This notebook follows a minibinder against the VapC ribonuclease from Candidatus Lokiarchaeota.

Target sequence: MGIFLDSGFFLGFCHPKDKFHEQSLSIFRKMSSGQFGLIYTSNAIITETATLLLVRTNHNMEIIEEFYSLLYGLNKFVRILTWSSEIEEKSWNMFKSVNLNAKSKKEIMSFVDVSNIIFCKEFQIEFMGSFDHHFDGFLKRINS
Starting binder sequence: MTEAEEILETAKKFEKNVKKQLKEEGKENEEDLKLVADFVKVFARVFLKKYYRRLRRRRRRRR

Co-folded model of the target and the binder:
């Protein structure tokens, strides 16, 4: 039991002008039922999201500080899963296999996307909070 | 019951339900219990802020 949050969730949650802001709040409210258990992300998501927020908010440091406080502040609510050599190896293997037969850019799964799936498999996390349709074949995606 | 009270009650339900799940699975530990408590604080802060912002806008428009 658990829900893994990807970069898309945090971008929507932290940036009020993001097109997924209200959907991110809806996911966050749904988590309050306890139906998904604990809330997870990975250090790969943190590194990806920090840069994306900086770029998309045109260096709005108030938003960057809000993101930081959710993960490292006194009131962090997300368990941060740590990249390991085992996670990296499994992610490389899946990255190669899922992209082998990709016919378009829309079918490409990024290395970070693949690592999200590997983390969920290794930690028995059933749900993913995300706006990316690529996860639908692998996990139970919560998108609103 | 006010929306503010409903927000706080929802947060308390989350804490109770997740703690119960962890105990039943034999996975209760101090770090995870802290994460559950901190979710409650963040949830309340996010939605109470939105509620009071809406309330202030309604009061301004009526004046």
């Amino acid at each position: 039991m658990g829900i893994f949050l990807d970069s898309g969730f945090f971008l929507g949650f932290c940036h009020p002008k993001d097109k997924f802001h209200e959907q991110s709040l809806s996911i966050f409210r749904k988590m309050s039922s306890g139906q998904f258990g604990l809330i997870y992300t990975s250090n790969a998501i943190i590194t990806e999201t920090a840069t994306l927020l900086l770029v998309r908010t045109n260096h709005n440091m108030e938003i960057i500080e809000e993101f930081y406080s959710l993960l490292y502040g006194l009131n962090k609510f997300v368990r941060i899963l740590t990249w390991s050599s085992e996670i990296e190896e499994k992610s490389w293997n899946m990255f190669k296999s899922v992209n082998l037969n990709a016919k378009s850019k829309k079918e490409i799964m990024s290395f970070v996307d693949v690592s999200n799936i590997i983390f969920c498999k290794e930690f028995q996390i059933e749900f993913m909070g995300s706006f990316d349709h690529h996860f639908d074949g692998f996990l139970k995606r919560i998108n609103s | 019951m006010t929306e503010a009270e409903e927000i706080l009650e929802t947060a308390k339900k989350f804490e109770k339900n997740v703690k119960k799940q962890l105990k039943e699975e034999g996975k209760e530990n101090e770090e995870d219990l802290k994460l559950v408590a901190d979710f409650v604080k963040v949830f309340a802060r996010v939605f109470l802020k939105k509620y009071y912002r809406r309330l202030r806008r309604r009061r301004r428009r009526r004046r």

Every structure and every change in binding described here was computed; none was measured.

The first design carried two swaps, F14L in the binder's first helix and K41Y in its second. Upon F14L and K41Y, the complex with the target was predicted to form less readily than with the starting sequence, which stayed the parent sequence. Leu14 gave up an aromatic ring and Tyr41 gave up a positive charge. Neither the parent nor this design had a trustworthy modelled placement on the target, so there were no contacts to explain the drop or to say which swap mattered.

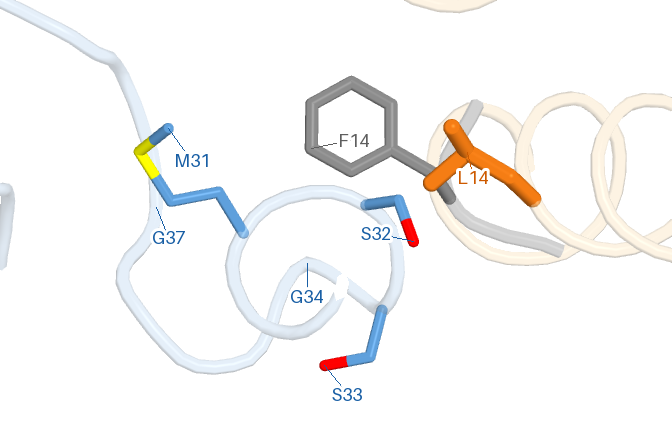
Close-up of F14L, with the old side chain in gray, the new one in orange and the target's Met31, Ser32, Ser33, Gly34 and Gly37 in blue. In every panel, a dashed line is a polar contact in that particular model; the text counts only contacts that most of the models share.

Next came D38L, in the middle of the binder's second helix. With D38L introduced, the predicted affinity of the binder for the target fell, and the starting sequence remained the parent. The swap replaced a charged side chain with a larger, greasy one. Again the model could not settle on a placement, so the contacts offered no reason.

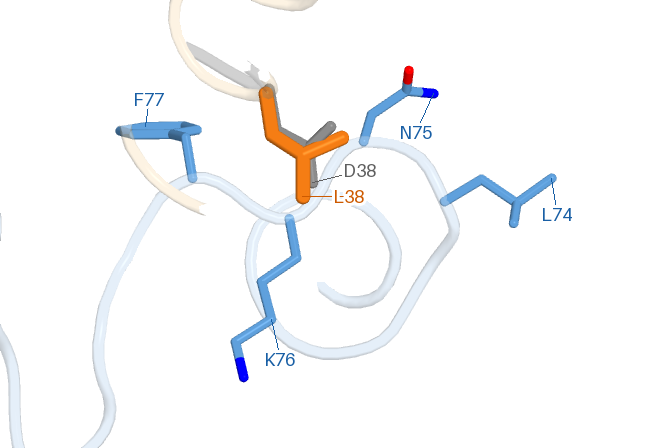
Close-up of D38L, with the target's Leu74, Asn75, Lys76 and Phe77.

The same position was then changed differently, with D38G. Status of D38G: predicted affinity improved greatly over the running best, and this became the new parent sequence. Gly38 now sat lightly against the target's Asn75, Lys76 and Phe77, in a complex the model could place. Removing the charge cannot be the whole story, since uncharged Leu38 had not helped. Small size is the likelier reason: glycine has no side chain to hold the helix away from the target.

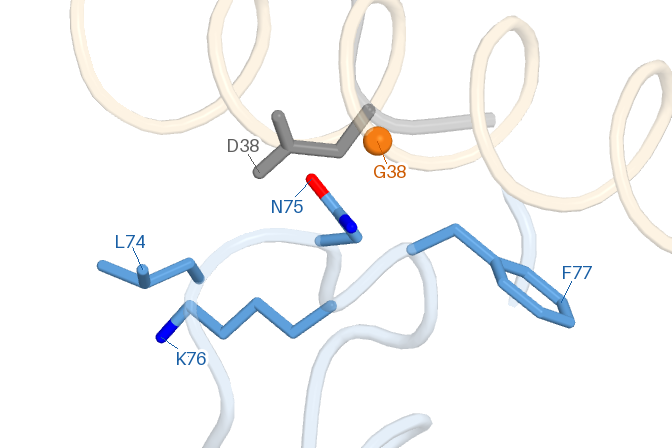
Close-up of D38G, with the target's Leu74, Asn75, Lys76 and Phe77.

The following design had F43S, also in the second helix. Upon F43S, the complex was predicted to form far less readily, and the parent sequence was kept. Phe43 had lain against the target's Phe28, Arg29 and Ser32; Ser43 reached only Phe28. Binder residues Thr10, Phe14 and Val18 picked up new contacts with Ser32, Ile39 and Gly37, while Lys50 lost Leu25. The likely reason is that a small polar side chain could not replace the broad, greasy surface of phenylalanine.

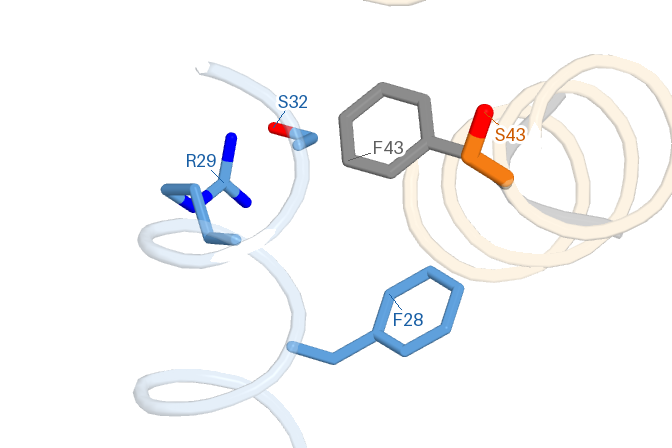
Close-up of F43S, with the target's Phe28, Arg29 and Ser32.

D32N came next, near the start of the second helix. With D32N introduced, the predicted affinity rose, and the design became the parent sequence, now carrying both Gly38 and Asn32. Asp32 had touched the target's Leu38 and formed a salt bridge with its Arg79. Asn32 kept the Leu38 contact and held Arg79 by a hydrogen bond instead. Losing a salt bridge would not by itself suggest a gain; perhaps neutral asparagine was less costly to bury than charged aspartate.

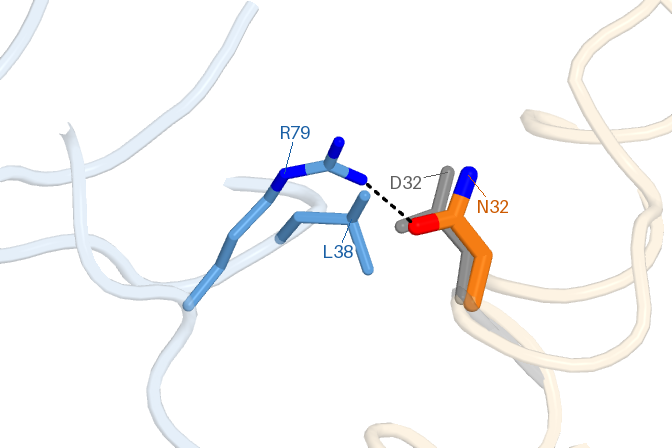
Close-up of D32N, with the target's Leu38 and Arg79.

The next design paired K27L with E28D, both in the loop joining the helices. Status of K27L and E28D: predicted affinity retained from the running best, with the parent sequence unchanged. None of these side chains, old or new, had a steady contact with the target, which fits the flat result. Elsewhere, Val42 reached the target's Leu70 and Lys50 paired with Glu22, while Asn17 lost its hydrogen bond to the backbone of Ser33.

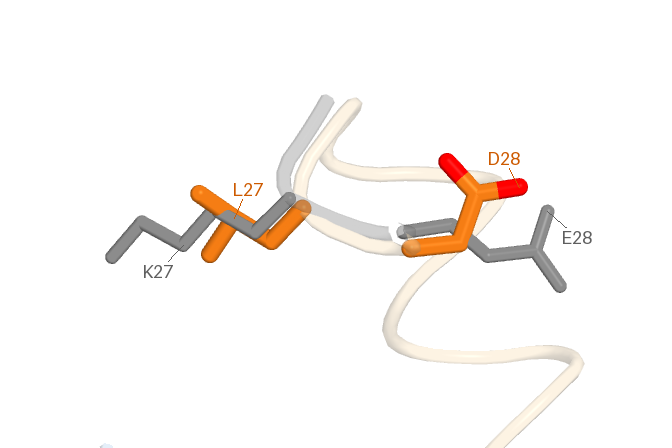
Close-up of K27L and E28D, where no target residue is close enough to be drawn.

K41T followed, in the second helix. Upon K41T, the complex was predicted to form about as readily as before, and the parent sequence stayed. Lys41 had rested against the target's Asn75, and the shorter Thr41 did the same. The positive charge had no partner in the model, which may be why its loss cost so little.

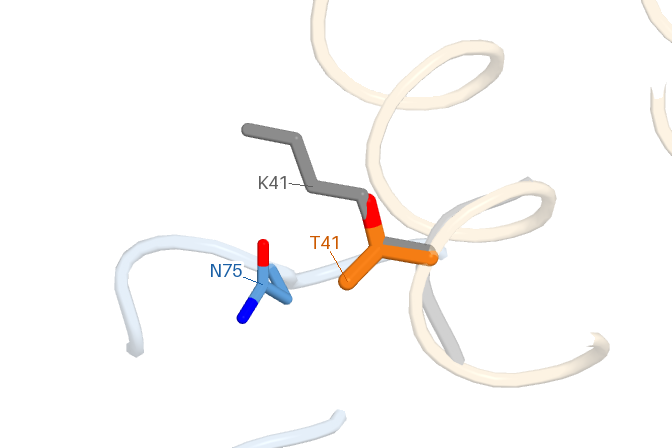
Close-up of K41T, with the target's Asn75.

Further along the same helix, K50R was introduced. With K50R in place, the predicted affinity held steady, and the parent sequence was kept. Lys50 had lain against the target's Leu25; Arg50 did too, and added a salt bridge with Glu22. The two side chains carry the same charge, so they probably suit this acidic spot about equally.

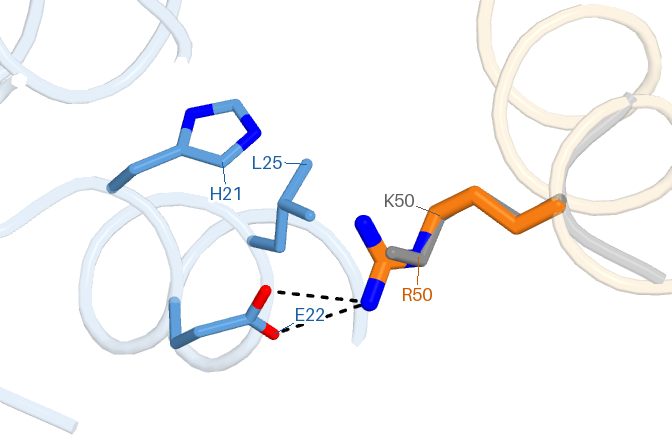
Close-up of K50R, with the target's His21, Glu22 and Leu25.

Position 41 was changed again, this time with K41L. Status of K41L: predicted affinity roughly retained from the running best, and no change of parent. Lys41 had met the target's Asn75, whereas Leu41 turned up against Leu74, a greasy partner for a greasy side chain. Val42 gained Phe13 and Leu70, and Lys50 gained Glu22, but Asn17 lost the Ser33 backbone and Val46 lost Phe28. These gains and losses may have balanced.

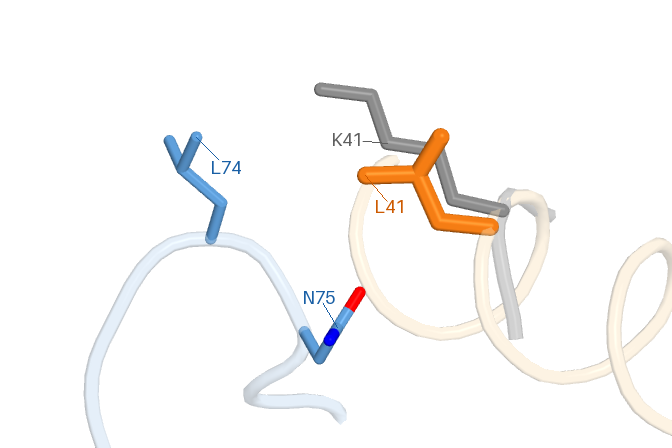
Close-up of K41L, with the target's Leu74 and Asn75.

The next design combined F14R in the first helix with F47W in the second. Upon F14R and F47W, the complex was predicted to form far less readily, so the parent sequence stood. Phe14 had covered the target's Met31, Ser32 and Gly34; Arg14 kept only Ser32. Phe47 had touched Phe28 and Arg29, and Trp47 exchanged Phe28 for Leu25. A charged side chain is a poor stand-in for an aromatic one beside Met31, but the pair cannot show how the blame divides.

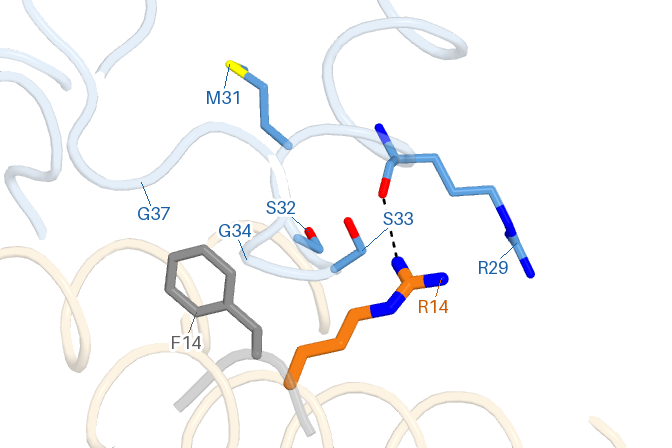
Close-up of F14R, with the target's Arg29, Met31, Ser32, Ser33, Gly34 and Gly37.

Two swaps in the second helix came next, F43I and V46T. With both introduced, the predicted affinity fell steeply, and the parent sequence was kept. Ile43 held the target's Phe28 and Ser32 but lost Arg29, while Thr46 kept Phe28 and added Phe13. Phe14 let go of Met31, and Lys50 came close to Arg29, a like charge. New contacts from Thr10 to Ser32 and from Val18 to Gly37 did not make up for this. The pair alone could not show which swap did the harm.

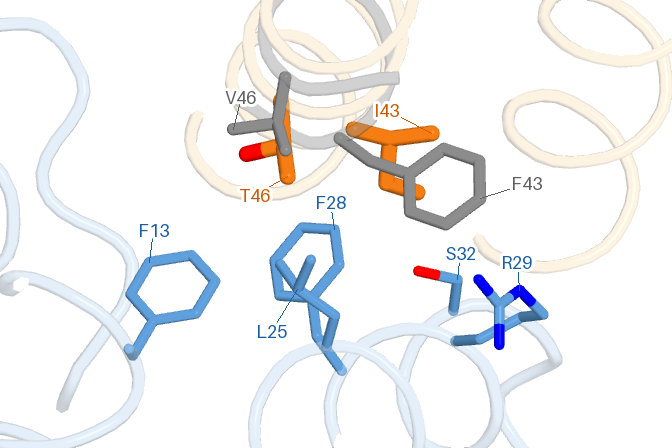
Close-up of F43I and V46T, with the target's Phe13, Leu25, Phe28, Arg29 and Ser32.

F43I was then tried by itself. Status of F43I: predicted affinity greatly diminished versus the running best, which remained the parent. Ile43 again kept the target's Phe28 and Ser32 and lost Arg29, so this swap was enough to cause a large drop without V46T. Isoleucine is greasy but not aromatic, which suggests that the flat ring mattered here. Leu35 also lost Val78, despite new contacts from Thr10, Val18 and Val46 to Ser32, Gly37 and Phe13.

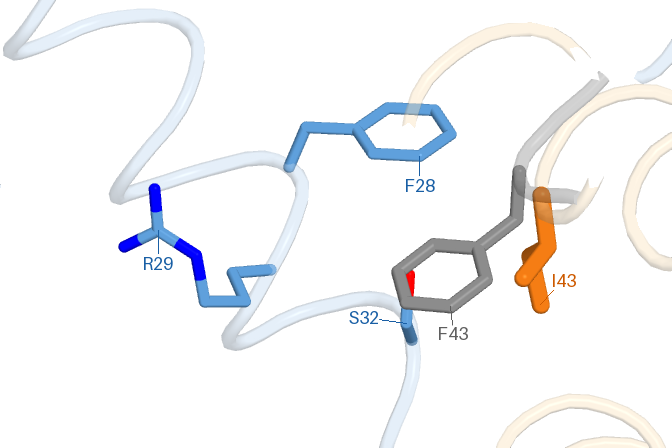
Close-up of F43I, with the target's Phe28, Arg29 and Ser32.

The following design joined F14Y in the first helix to L35R in the second. Upon F14Y and L35R, the complex was predicted to form about as readily as before, and the parent sequence stayed. Tyr14 kept all of Phe14's contacts, with Met31, Ser32 and Gly34. Leu35 had covered the target's Lys76, Phe77, Val78 and Arg79; Arg35 still lay on Phe77 and Arg79, but near the like charges of Lys76 and Arg79. New salt bridges, Glu31 with Lys76 and Lys50 with Glu22, may have offset that repulsion.

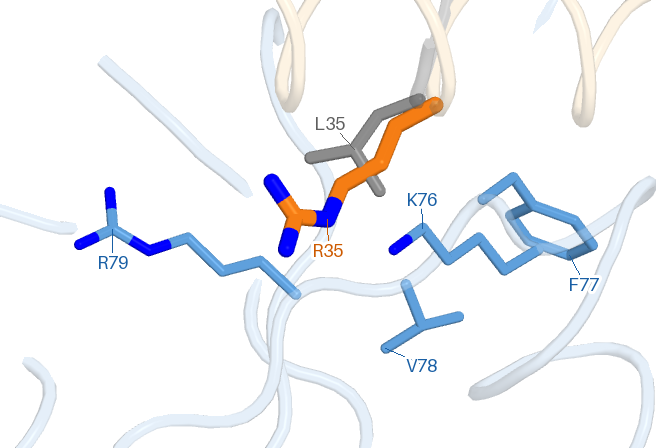
Close-up of L35R, with the target's Lys76, Phe77, Val78 and Arg79.

F14N and F43H then came together, one in each helix. With both introduced, the predicted affinity fell sharply, and the parent sequence was kept. Asn14 hydrogen-bonded to the target's Ser32 and touched Ser33, but lost Met31 and Gly34. His43 kept Phe28 and hydrogen-bonded to Ser32, but lost Arg29. Polar bonds probably did not repay the lost greasy surface, though the two swaps cannot be separated.

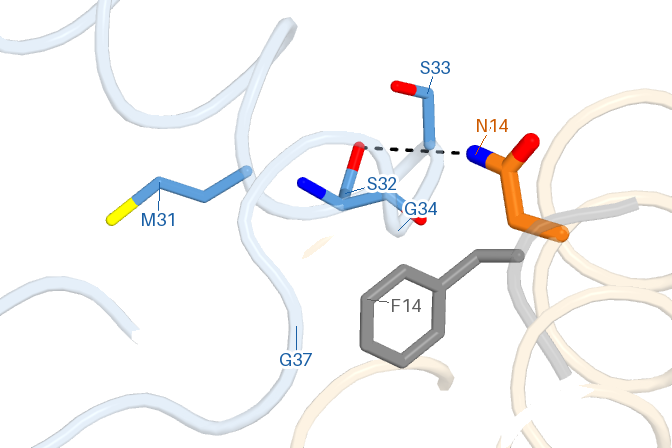
Close-up of F14N, with the target's Met31, Ser32, Ser33, Gly34 and Gly37.

L35M and K50Y were paired next, both in the second helix. Status of L35M and K50Y: predicted affinity far below the running best, which stayed the parent. Met35 kept the target's Lys76 and Phe77 but lost Val78 and Arg79. Tyr50 kept Leu25 and gained a hydrogen bond to His21, but gave up the positive charge near Glu22. Either change might have contributed.

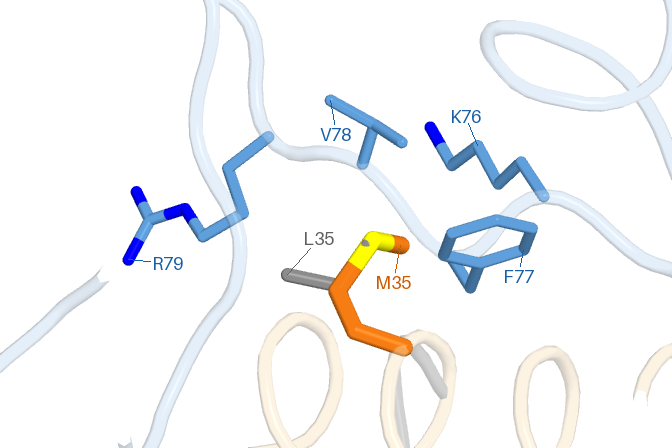
Close-up of L35M, with the target's Lys76, Phe77, Val78 and Arg79.

V36M came alone, in the second helix. Upon V36M, the complex was predicted to form far less readily, and the parent sequence was kept. Val36 had only grazed the target's Leu38, and Met36 had no steady contact at all. So slight a loss does not explain so large a drop; the longer side chain may simply have fitted badly.

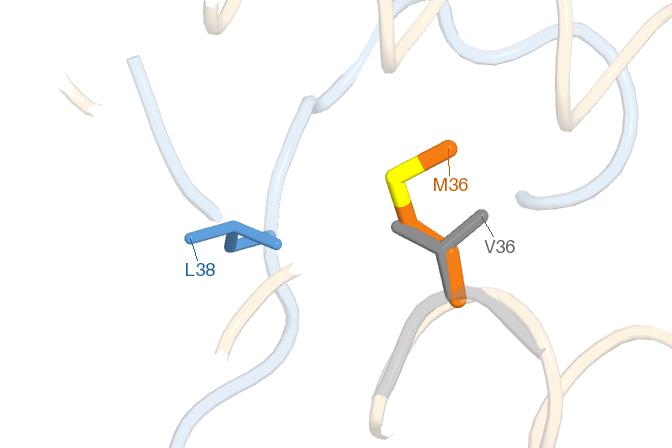
Close-up of V36M, with the target's Leu38.

Then F14Y returned, joined by V18M one turn along the first helix. With F14Y and V18M introduced, the predicted affinity rose, and the design became the parent sequence. Tyr14 again matched Phe14's contacts with the target's Met31, Ser32 and Gly34. Val18 had touched only Gly34, while the longer Met18 also reached Gly37 and Leu38, a plausible source of the gain. Lys50 paired with Glu22, and Asn17 lost the Ser33 backbone.

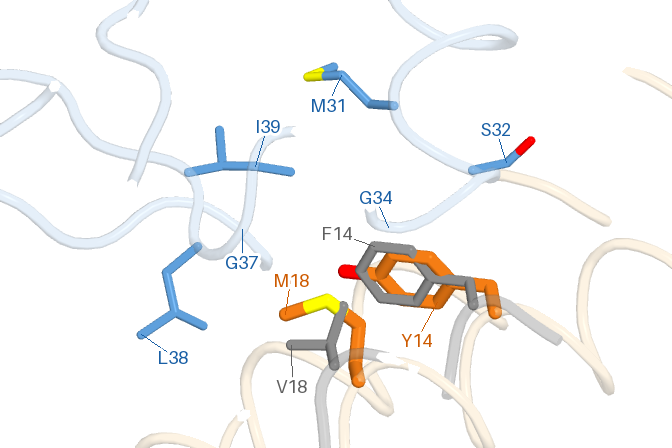
Close-up of F14Y and V18M, with the target's Met31, Ser32, Gly34, Gly37, Leu38 and Ile39.

That last design was the overall best, predicted to bind far better than the start, with a confidently modelled interface. It carries F14Y, V18M, D32N and D38G.

Final binder sequence: MTEAEEILETAKKYEKNMKKQLKEEGKENEENLKLVAGFVKVFARVFLKKYYRRLRRRRRRRR

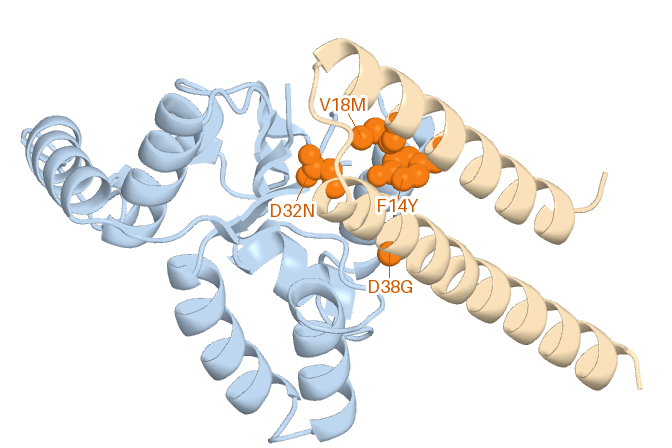
The whole final complex, with the target in pale blue, the binder in pale orange and the side chains that differ from the start as orange spheres.

For this target, the predictions favor two helices presenting a greasy, partly aromatic face. Position 43 carries the clearest demand: phenylalanine against Phe28, Arg29 and Ser32, since serine and isoleucine each failed alone. Position 38 wants glycine, not aspartate or leucine, and position 36 wants valine rather than methionine. Asparagine is favored over aspartate at 32, beside Arg79.

Other lessons keep some doubt. Position 14 seems to want an aromatic ring by Met31, as tyrosine appeared in a level pair and a winning one, while leucine, arginine and asparagine appeared only in losing pairs. Methionine at 18 looks useful but was tried only with Tyr14. Leucine at 35 covers Phe77 and its neighbors; arginine was tolerated there alongside Tyr14, and methionine was tried only in a losing pair. A positive charge at 50 suits Glu22, with lysine and arginine equivalent. Phe39, Val42, Val46 and Phe47 complete the greasy face, though none was tested alone. Position 41 accepted threonine or leucine, and the loop at 27 and 28 has little influence. Above all, the predictions advise against trading the greasy face for small or polar side chains, or crowding the helix at 36 and 38.